User: The target is a GGDEF domain-containing protein from Okeania sp. SIO2C2.

Target sequence: MNVFIQLGREKKPLSLIMCDIDFFKKYNDTYGHQQGDECLQQVAKAISKVVKLPTDLVARYGGEEFAIILSNTNLEGAIHLANIVQQQVYKLQIPHRNSPIYKQVSLSLGVSSIIPFPEATYQSLIAGADRALYQEKEKGRNQVIPYVGDIIMN

Starting minibinder: GYIFEGEDGRILLRLLKAFASAKNEEDLDKAMSLMYEFYKAKVSGDEEAKEAFVEIMYILLEYLAEELGEELVKYKLEEFDKFLKEQ

A model of the two together, with the target as the first chain:
Amino acid sequence: MNVFIQLGREKKPLSLIMCDIDFFKKYNDTYGHQQGDECLQQVAKAISKVVKLPTDLVARYGGEEFAIILSNTNLEGAIHLANIVQQQVYKLQIPHRNSPIYKQVSLSLGVSSIIPFPEATYQSLIAGADRALYQEKEKGRNQVIPYVGDIIMN
Amino acid sequence: GYIFEGEDGRILLRLLKAFASAKNEEDLDKAMSLMYEFYKAKVSGDEEAKEAFVEIMYILLEYLAEELGEELVKYKLEEFDKFLKEQ
Repeated sequence: MNVFIQLGREKKPLSLIMCDIDFFKKYNDTYGHQQGDECLQQVAKAISKVVKLPTDLVARYGGEEFAIILSNTNLEGAIHLANIVQQQVYKLQIPHRNSPIYKQVSLSLGVSSIIPFPEATYQSLIAGADRALYQEKEKGRNQVIPYVGDIIMN
Repeated sequence: GYIFEGEDGRILLRLLKAFASAKNEEDLDKAMSLMYEFYKAKVSGDEEAKEAFVEIMYILLEYLAEELGEELVKYKLEEFDKFLKEQ
């Protein structure tokens, strides 16, 4: 029986949230690119208000794509933060009259984590969050989807 | 938390991918070279960015020990620590 996965006391969890603004191309088609840029600024500000720890990073790596890198944060903590991010963007009440799913701008978020198990790698972290985000889009968007697929319990 | 936008955001994710894909010392050296370039250009002048970036890089390097061996990663961590002190 191998119940004791080698958890290093020195190894801290790391989590990644990858998120995307739902139907942002359609938003730009509806309201124009200047309004789209203003929407992006408001969303970025909302994310920054939630991601306050000095050891966390945000990357806006695409036009409407954001990544949040969370130090010393396990999957449960990252899911919690992702839900808060989603709610803060919802609270902006930015109209999106042509969104198929909501009357306002919303986010889709994929979350993954490196847990201190020996076989988990941060290749899984990036691919996992991206796969979870893809699955969210398949399930109708405006959700938080966690990915845990590469954790090896033995 | 600090935000990297535009090209800087893309470079940060490329950096994370470079560490994630490292299979040997050569790969790790390339990833660390990119990390040092990015640090000097975009991180070293901002104390908030430094705190986040350095913490995240230490965590990533420590996890590479399982893929590349603890002795190699220990030397690279010492190299990184020395680099930071020289800044």

Expert: All structures and outcomes here are computed predictions, and none has been confirmed by experiment.

User: The first design is I59D + E67Q, in the binder's third helix. I59 rests against target K12, L14 and S71, while E67 has no lasting contact. What happens?

Expert: The pair is predicted to weaken binding greatly, so the starting sequence remains the working design. D59 forms a salt bridge with target K12 and a hydrogen bond with S71, and Q67 meets target Y122, but binder L12, L13 and Y63 lose contacts. Putting a charge beside the target's nonpolar L14 may be the main cost, though neither substitution is isolated.

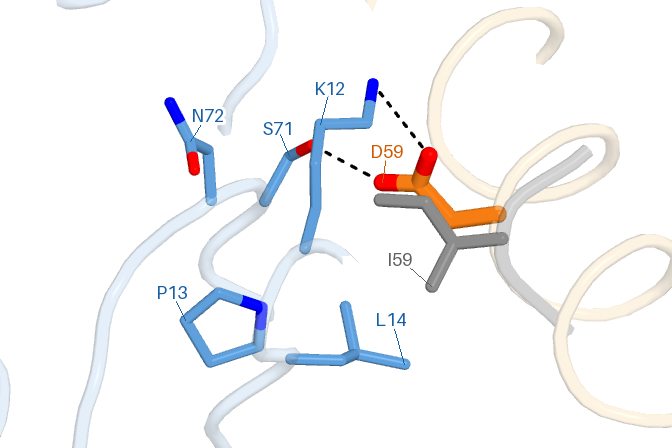
I59D near target K12, L14 and S71, with the old side chain gray, the new one orange and target residues blue. The close-ups each come from a single predicted structure, whose polar contacts are dashed; the text goes by what most predictions agree on, which may be fewer bonds.

User: What about K23E + E51L? K23, in a loop, has no steady partner, and E51, in the third helix, touches target P54.

Expert: The pair is computed to be neutral and is not kept. E23 stays free and L51 still touches target P54, so that contact apparently needs no charge.

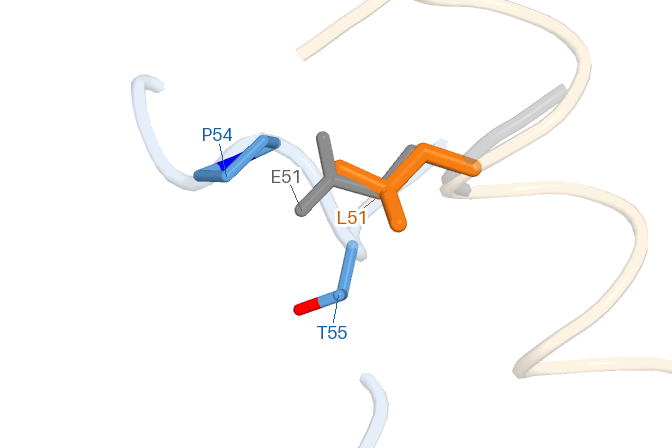
E51L beside target P54 and T55.

User: In the binder's first helix, L12 lies against target L57 and I69. How does L12V fare?

Expert: It is predicted to be harmless, but is not adopted. V12 touches target A59 instead, perhaps trading one hydrophobic fit for a comparable one.

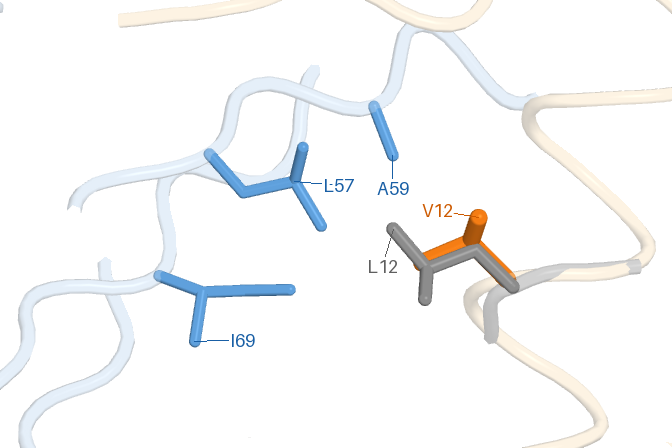
L12V among target L57, A59 and I69.

User: And R10K, in the same helix, where R10 leans on target Y61?

Expert: The design is about level by the score, so R10 stays. K10 also leans on target Y61, suggesting that either long, basic side chain can cover the ring.

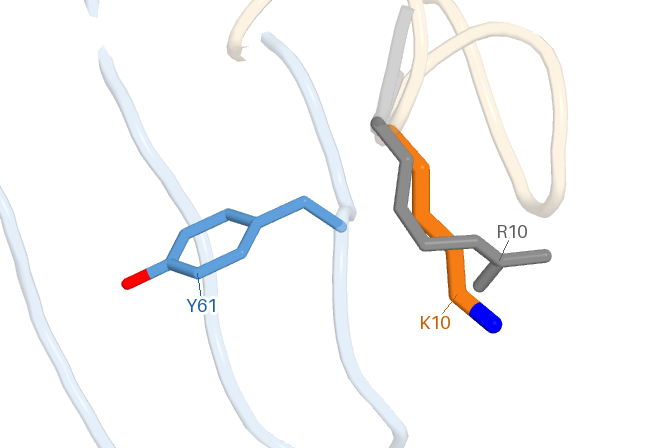
R10K next to target Y61.

User: Take K17R + I56D. K17, in the first helix, grazes target I126, and I56, in the third, sits against target L57 and I69.

Expert: This is computed to be unfavorable and is dropped. R17 settles against target I126 and forms a salt bridge with D130, while D56 lies against target L14 and I69. Burying a carboxylate among nonpolar side chains probably costs more than the salt bridge returns, although the two effects are not separated.

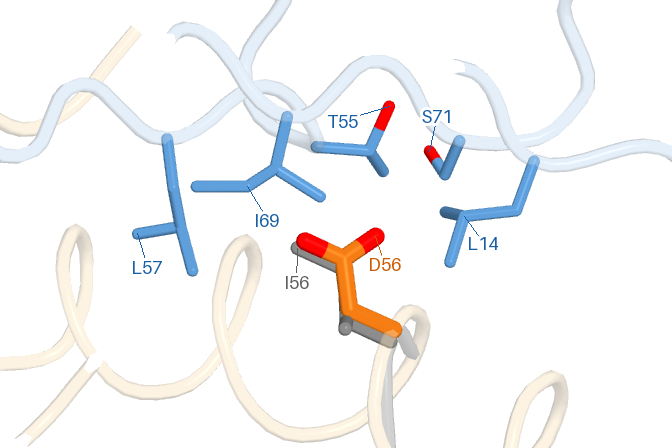
I56D among target L14, L57 and I69.

User: Binder Y63, in the third helix, touches target K11, K12, I114, P116 and Y122, and hydrogen-bonds to the K12 backbone. What does Y63L do?

Expert: It is predicted to leave binding about the same, and Y63 stays. L63 retains target I114, P116 and Y122 but gives up the lysines and the hydrogen bond. The hydrophobic contacts seem to be the ones that matter.

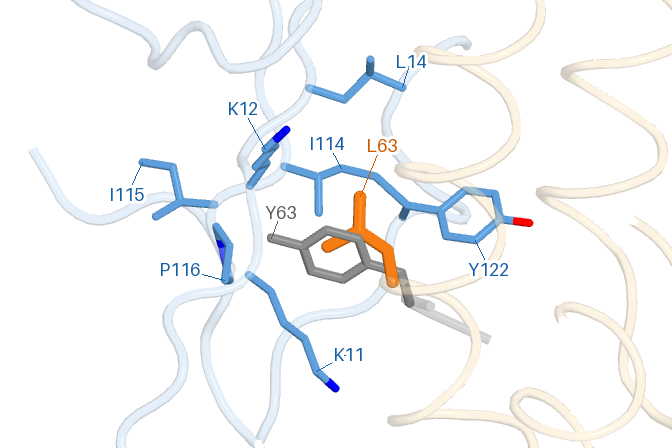
Y63L with target K11, K12, I114, P116 and Y122.

User: What of E67H, at that third-helix position with no regular partner?

Expert: It is computed to be neutral and is left out. H67 only brushes target E119, probably too lightly to count.

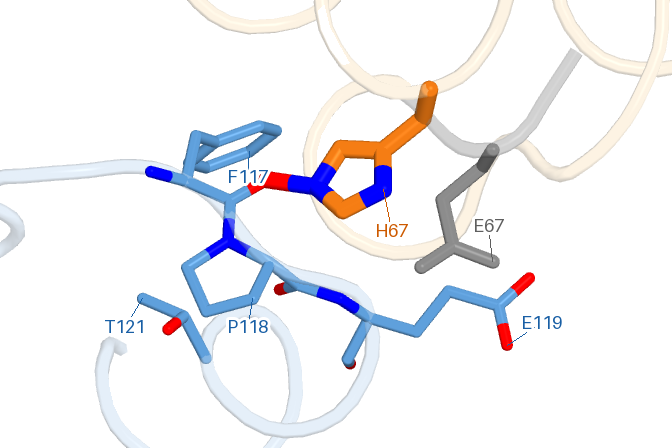
E67H near target F117, P118 and E119.

User: How about E5M + E48D? E5, on the binder's strand, forms a salt bridge with target R60, and loop residue E48 skims target P54.

Expert: The pair is predicted to be harmless, with no gain to carry forward. M5 lies along target R60, and D48 still skims target P54. Nonpolar contact with the arginine's long chain may make up for the lost salt bridge.

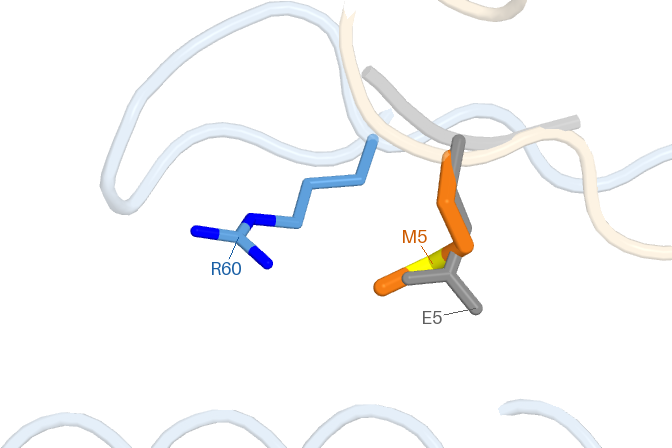
E5M beside target R60.

User: Suppose I56Y replaces the isoleucine that meets target L57 and I69.

Expert: That design is inferior by the score, so I56 stays. Y56 reaches the same residues, but binder L16 loses its contact with target I69. The bulky ring and its polar hydroxyl may fit this hydrophobic patch poorly.

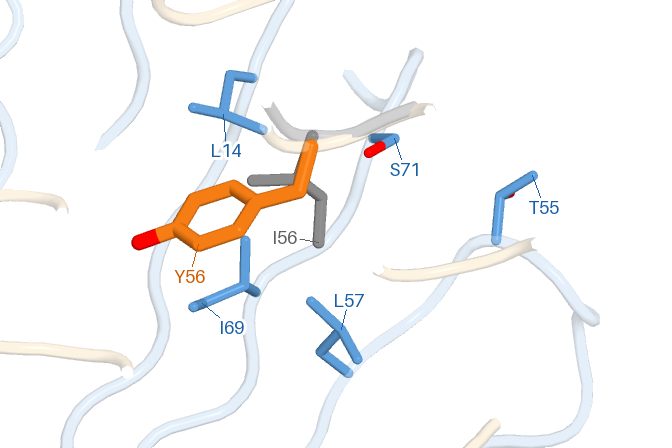
I56Y among target L14, L57 and I69.

User: On the binder's strand, F4 covers target L57 and makes backbone hydrogen bonds with V58 and R60. What follows from F4D?

Expert: It is predicted to weaken binding and is set aside. D4 makes a salt bridge and a backbone hydrogen bond to target R60, but loses target L57 and V58. The strand's pairing shifts, with binder Y2 and I3 also losing target V58. The phenyl ring probably helps hold the strand in register.

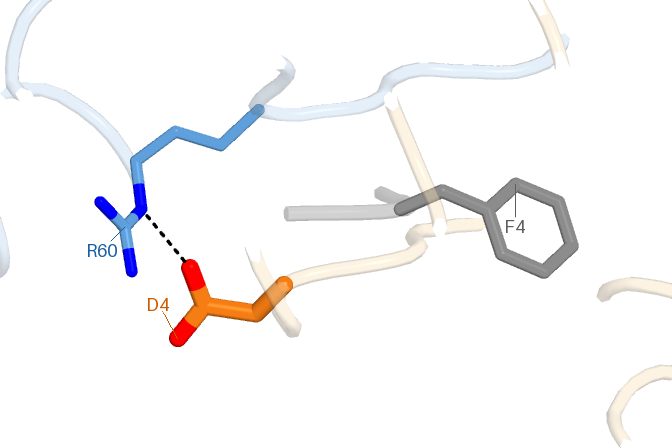
F4D near target R60, with the old binder laid onto the new pose.

User: Consider F19D + I56T. F19, in the first helix, touches target Y122 and hydrogen-bonds to it through the backbone, while I56 meets target L57 and I69.

Expert: The combination is predicted to be harmful and is not kept. D19 still touches target Y122 but loses the hydrogen bond. T56 keeps target L57 and bonds to S71, while losing I69. Both substitutions remove hydrophobic surface, so either could be responsible.

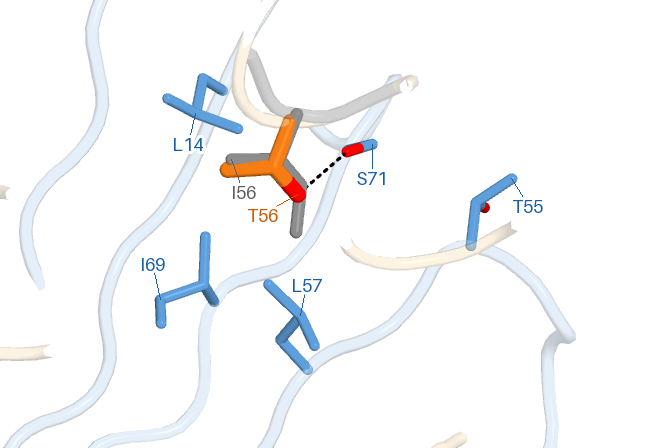
I56T with target L57, I69 and S71.

User: Back on the binder's strand, I3 touches target V58. What about I3M?

Expert: It is predicted to strengthen binding, and this becomes the working design. M3 keeps target V58 and also reaches A44, on a target helix. The longer, flexible side chain probably fills nonpolar space that isoleucine leaves open, outweighing binder L12's lost contact with target I69.

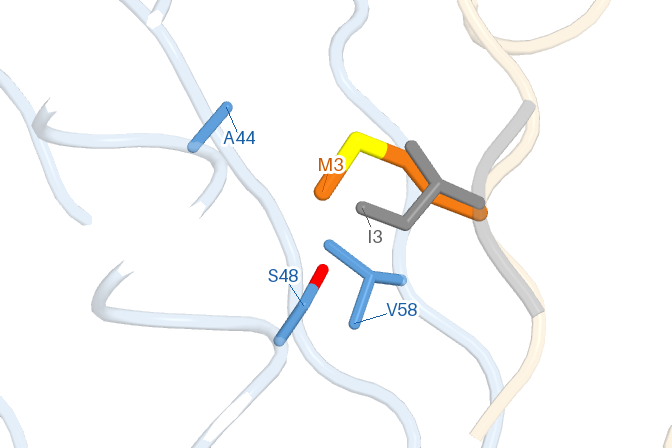
I3M with target A44, S48 and V58.

User: With M3 in place, how does I59V + Y63R do? I59 contacts target K12, L14 and S71. Y63 contacts target K11, K12 and I114 through P116, and bonds to the K12 backbone.

Expert: It is inferior by the score and is discarded. V59 keeps target L14 and gains a backbone hydrogen bond to Y122, while R63 touches only target Y122. Leaving the target's I114 and P116, which leucine at binder position 63 retained, is a plausible cost, but the smaller valine may contribute.

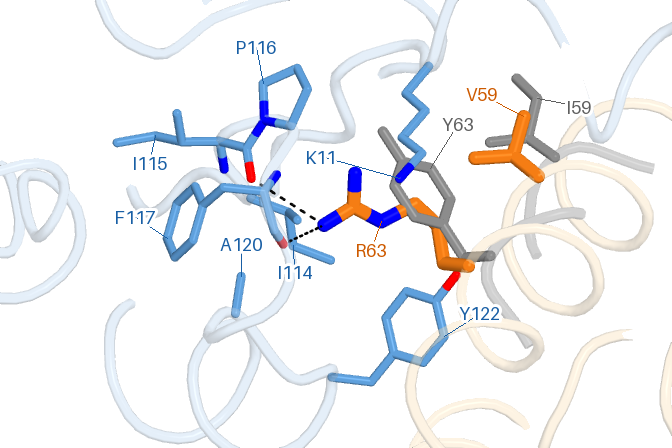
I59V + Y63R near target I114, P116 and Y122.

User: And R10K + L64M? R10 rests on target Y61, and L64, in the third helix, has no stable contact in the working design.

Expert: The pair is computed to be neutral and is not adopted. K10 keeps target Y61, and M64 reaches target Y122, as do binder A22 and E67. More contact around that tyrosine seems to add little.

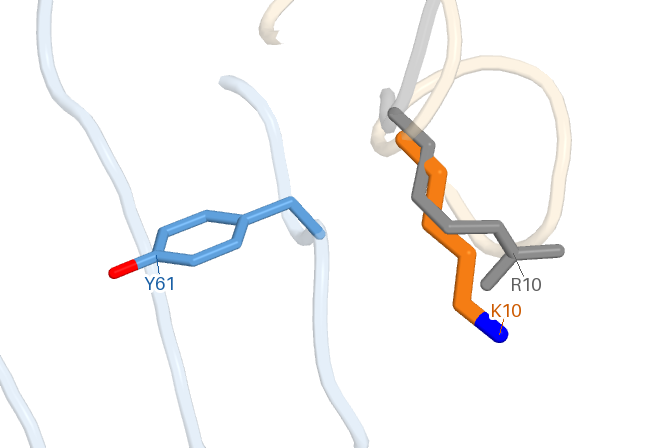
R10K against target Y61.

User: In the third helix, binder E62 now touches target L7. What does E62D change?

Expert: Predicted binding hardly moves, so E62 stays. D62 forms a salt bridge and a backbone hydrogen bond with target K11, while binder E66 loses its salt bridge to that lysine. One acid appears simply to replace the other.

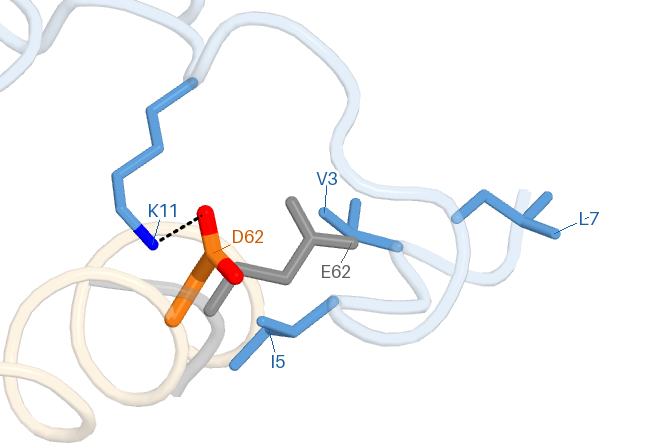
E62D near target L7 and K11.

User: What about E71N, in the fourth helix, where E71 has no consistent target contact?

Expert: It is about even by the score and is left out. N71 finds no partner either, which likely explains the indifference.

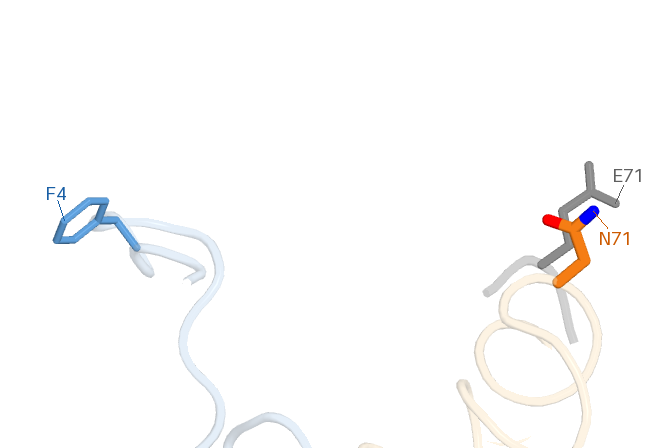
E71N with target F4.

User: Neither E67 nor E71 steadily engages the target. How does E67H + E71A fare?

Expert: It is predicted to be harmless, and the working design stands. H67 now rests on target Y122, apparently to little effect, and A71 remains free.

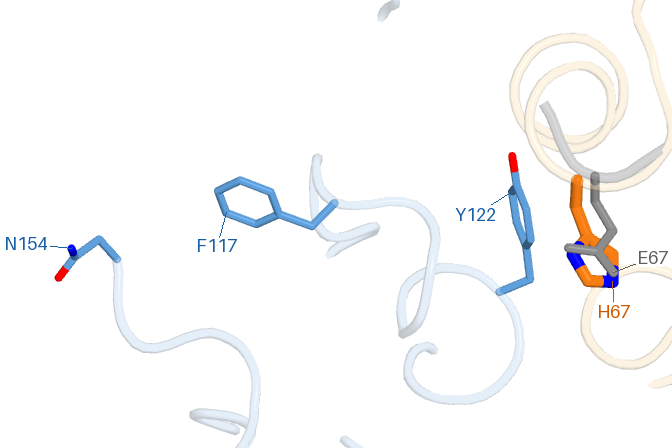
E67H near target F117, Y122 and N154.

User: And D46N + E66D? Loop residue D46 has no steady partner, and E66, in the third helix, forms a salt bridge with target K11.

Expert: The pair is computed to be favorable and joins the working design. N46 remains free, and D66 keeps the salt bridge. Elsewhere, binder M3 gains target F66, binder L12 regains target I69, and binder G1 adds a backbone hydrogen bond with target L53, while binder Y2 and E55 lose contacts. The contacts at the substituted positions do not explain the gain, and neither substitution can be credited alone.

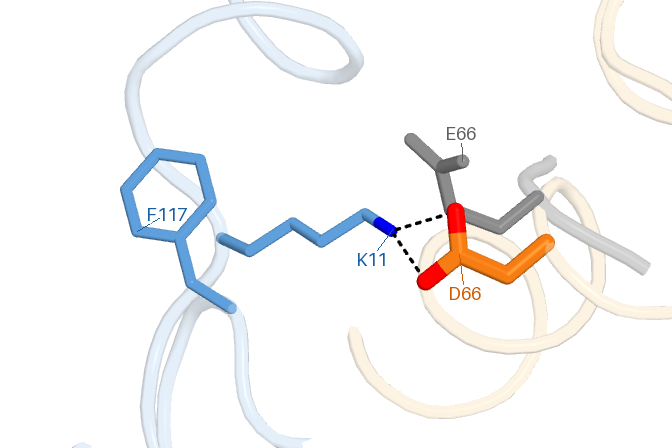
E66D near target K11 and F117.

User: Which design is best overall?

Expert: The one carrying I3M + D46N + E66D, which is superior to the start by the score and has a confidently predicted interface.

Final sequence: GYMFEGEDGRILLRLLKAFASAKNEEDLDKAMSLMYEFYKAKVSGNEEAKEAFVEIMYILLEYLADELGEELVKYKLEEFDKFLKEQ

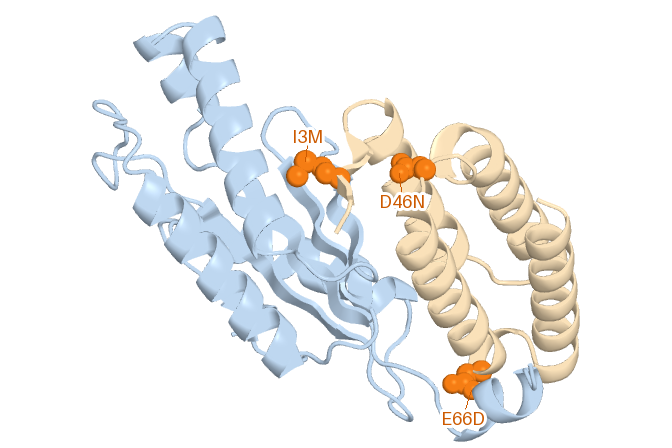
The whole final complex, with the target pale blue, the binder pale orange and the side chains changed by I3M + D46N + E66D as orange spheres.

User: What does this target want from a binder?

Expert: The predictions favor a binder strand paired with the backbone of target V58 and R60. On it, they favor phenylalanine at position 4 over target L57, and methionine at position 3 reaching target A44, V58 and F66.

They also favor hydrophobic helix faces over target L14, L57, I69 and Y122, supplied by binder L16, I56, I59 and L60. Position 56 seems to need a medium-sized aliphatic side chain, since tyrosine is unfavorable there, as are the paired designs containing aspartate or threonine. Position 63 accepts tyrosine or leucine against target I114. An acid at position 66 pairs with target K11, with D66 favored in combination with N46. Binder positions 5, 10, 12, 51 and 71 tolerate the substitutions tried.

Above all, the predictions favor keeping charge out of the hydrophobic contacts. Every design with aspartate at binder position 4, 19, 56 or 59 is computed to be unfavorable, even when it gains a salt bridge, although only F4D is tried alone.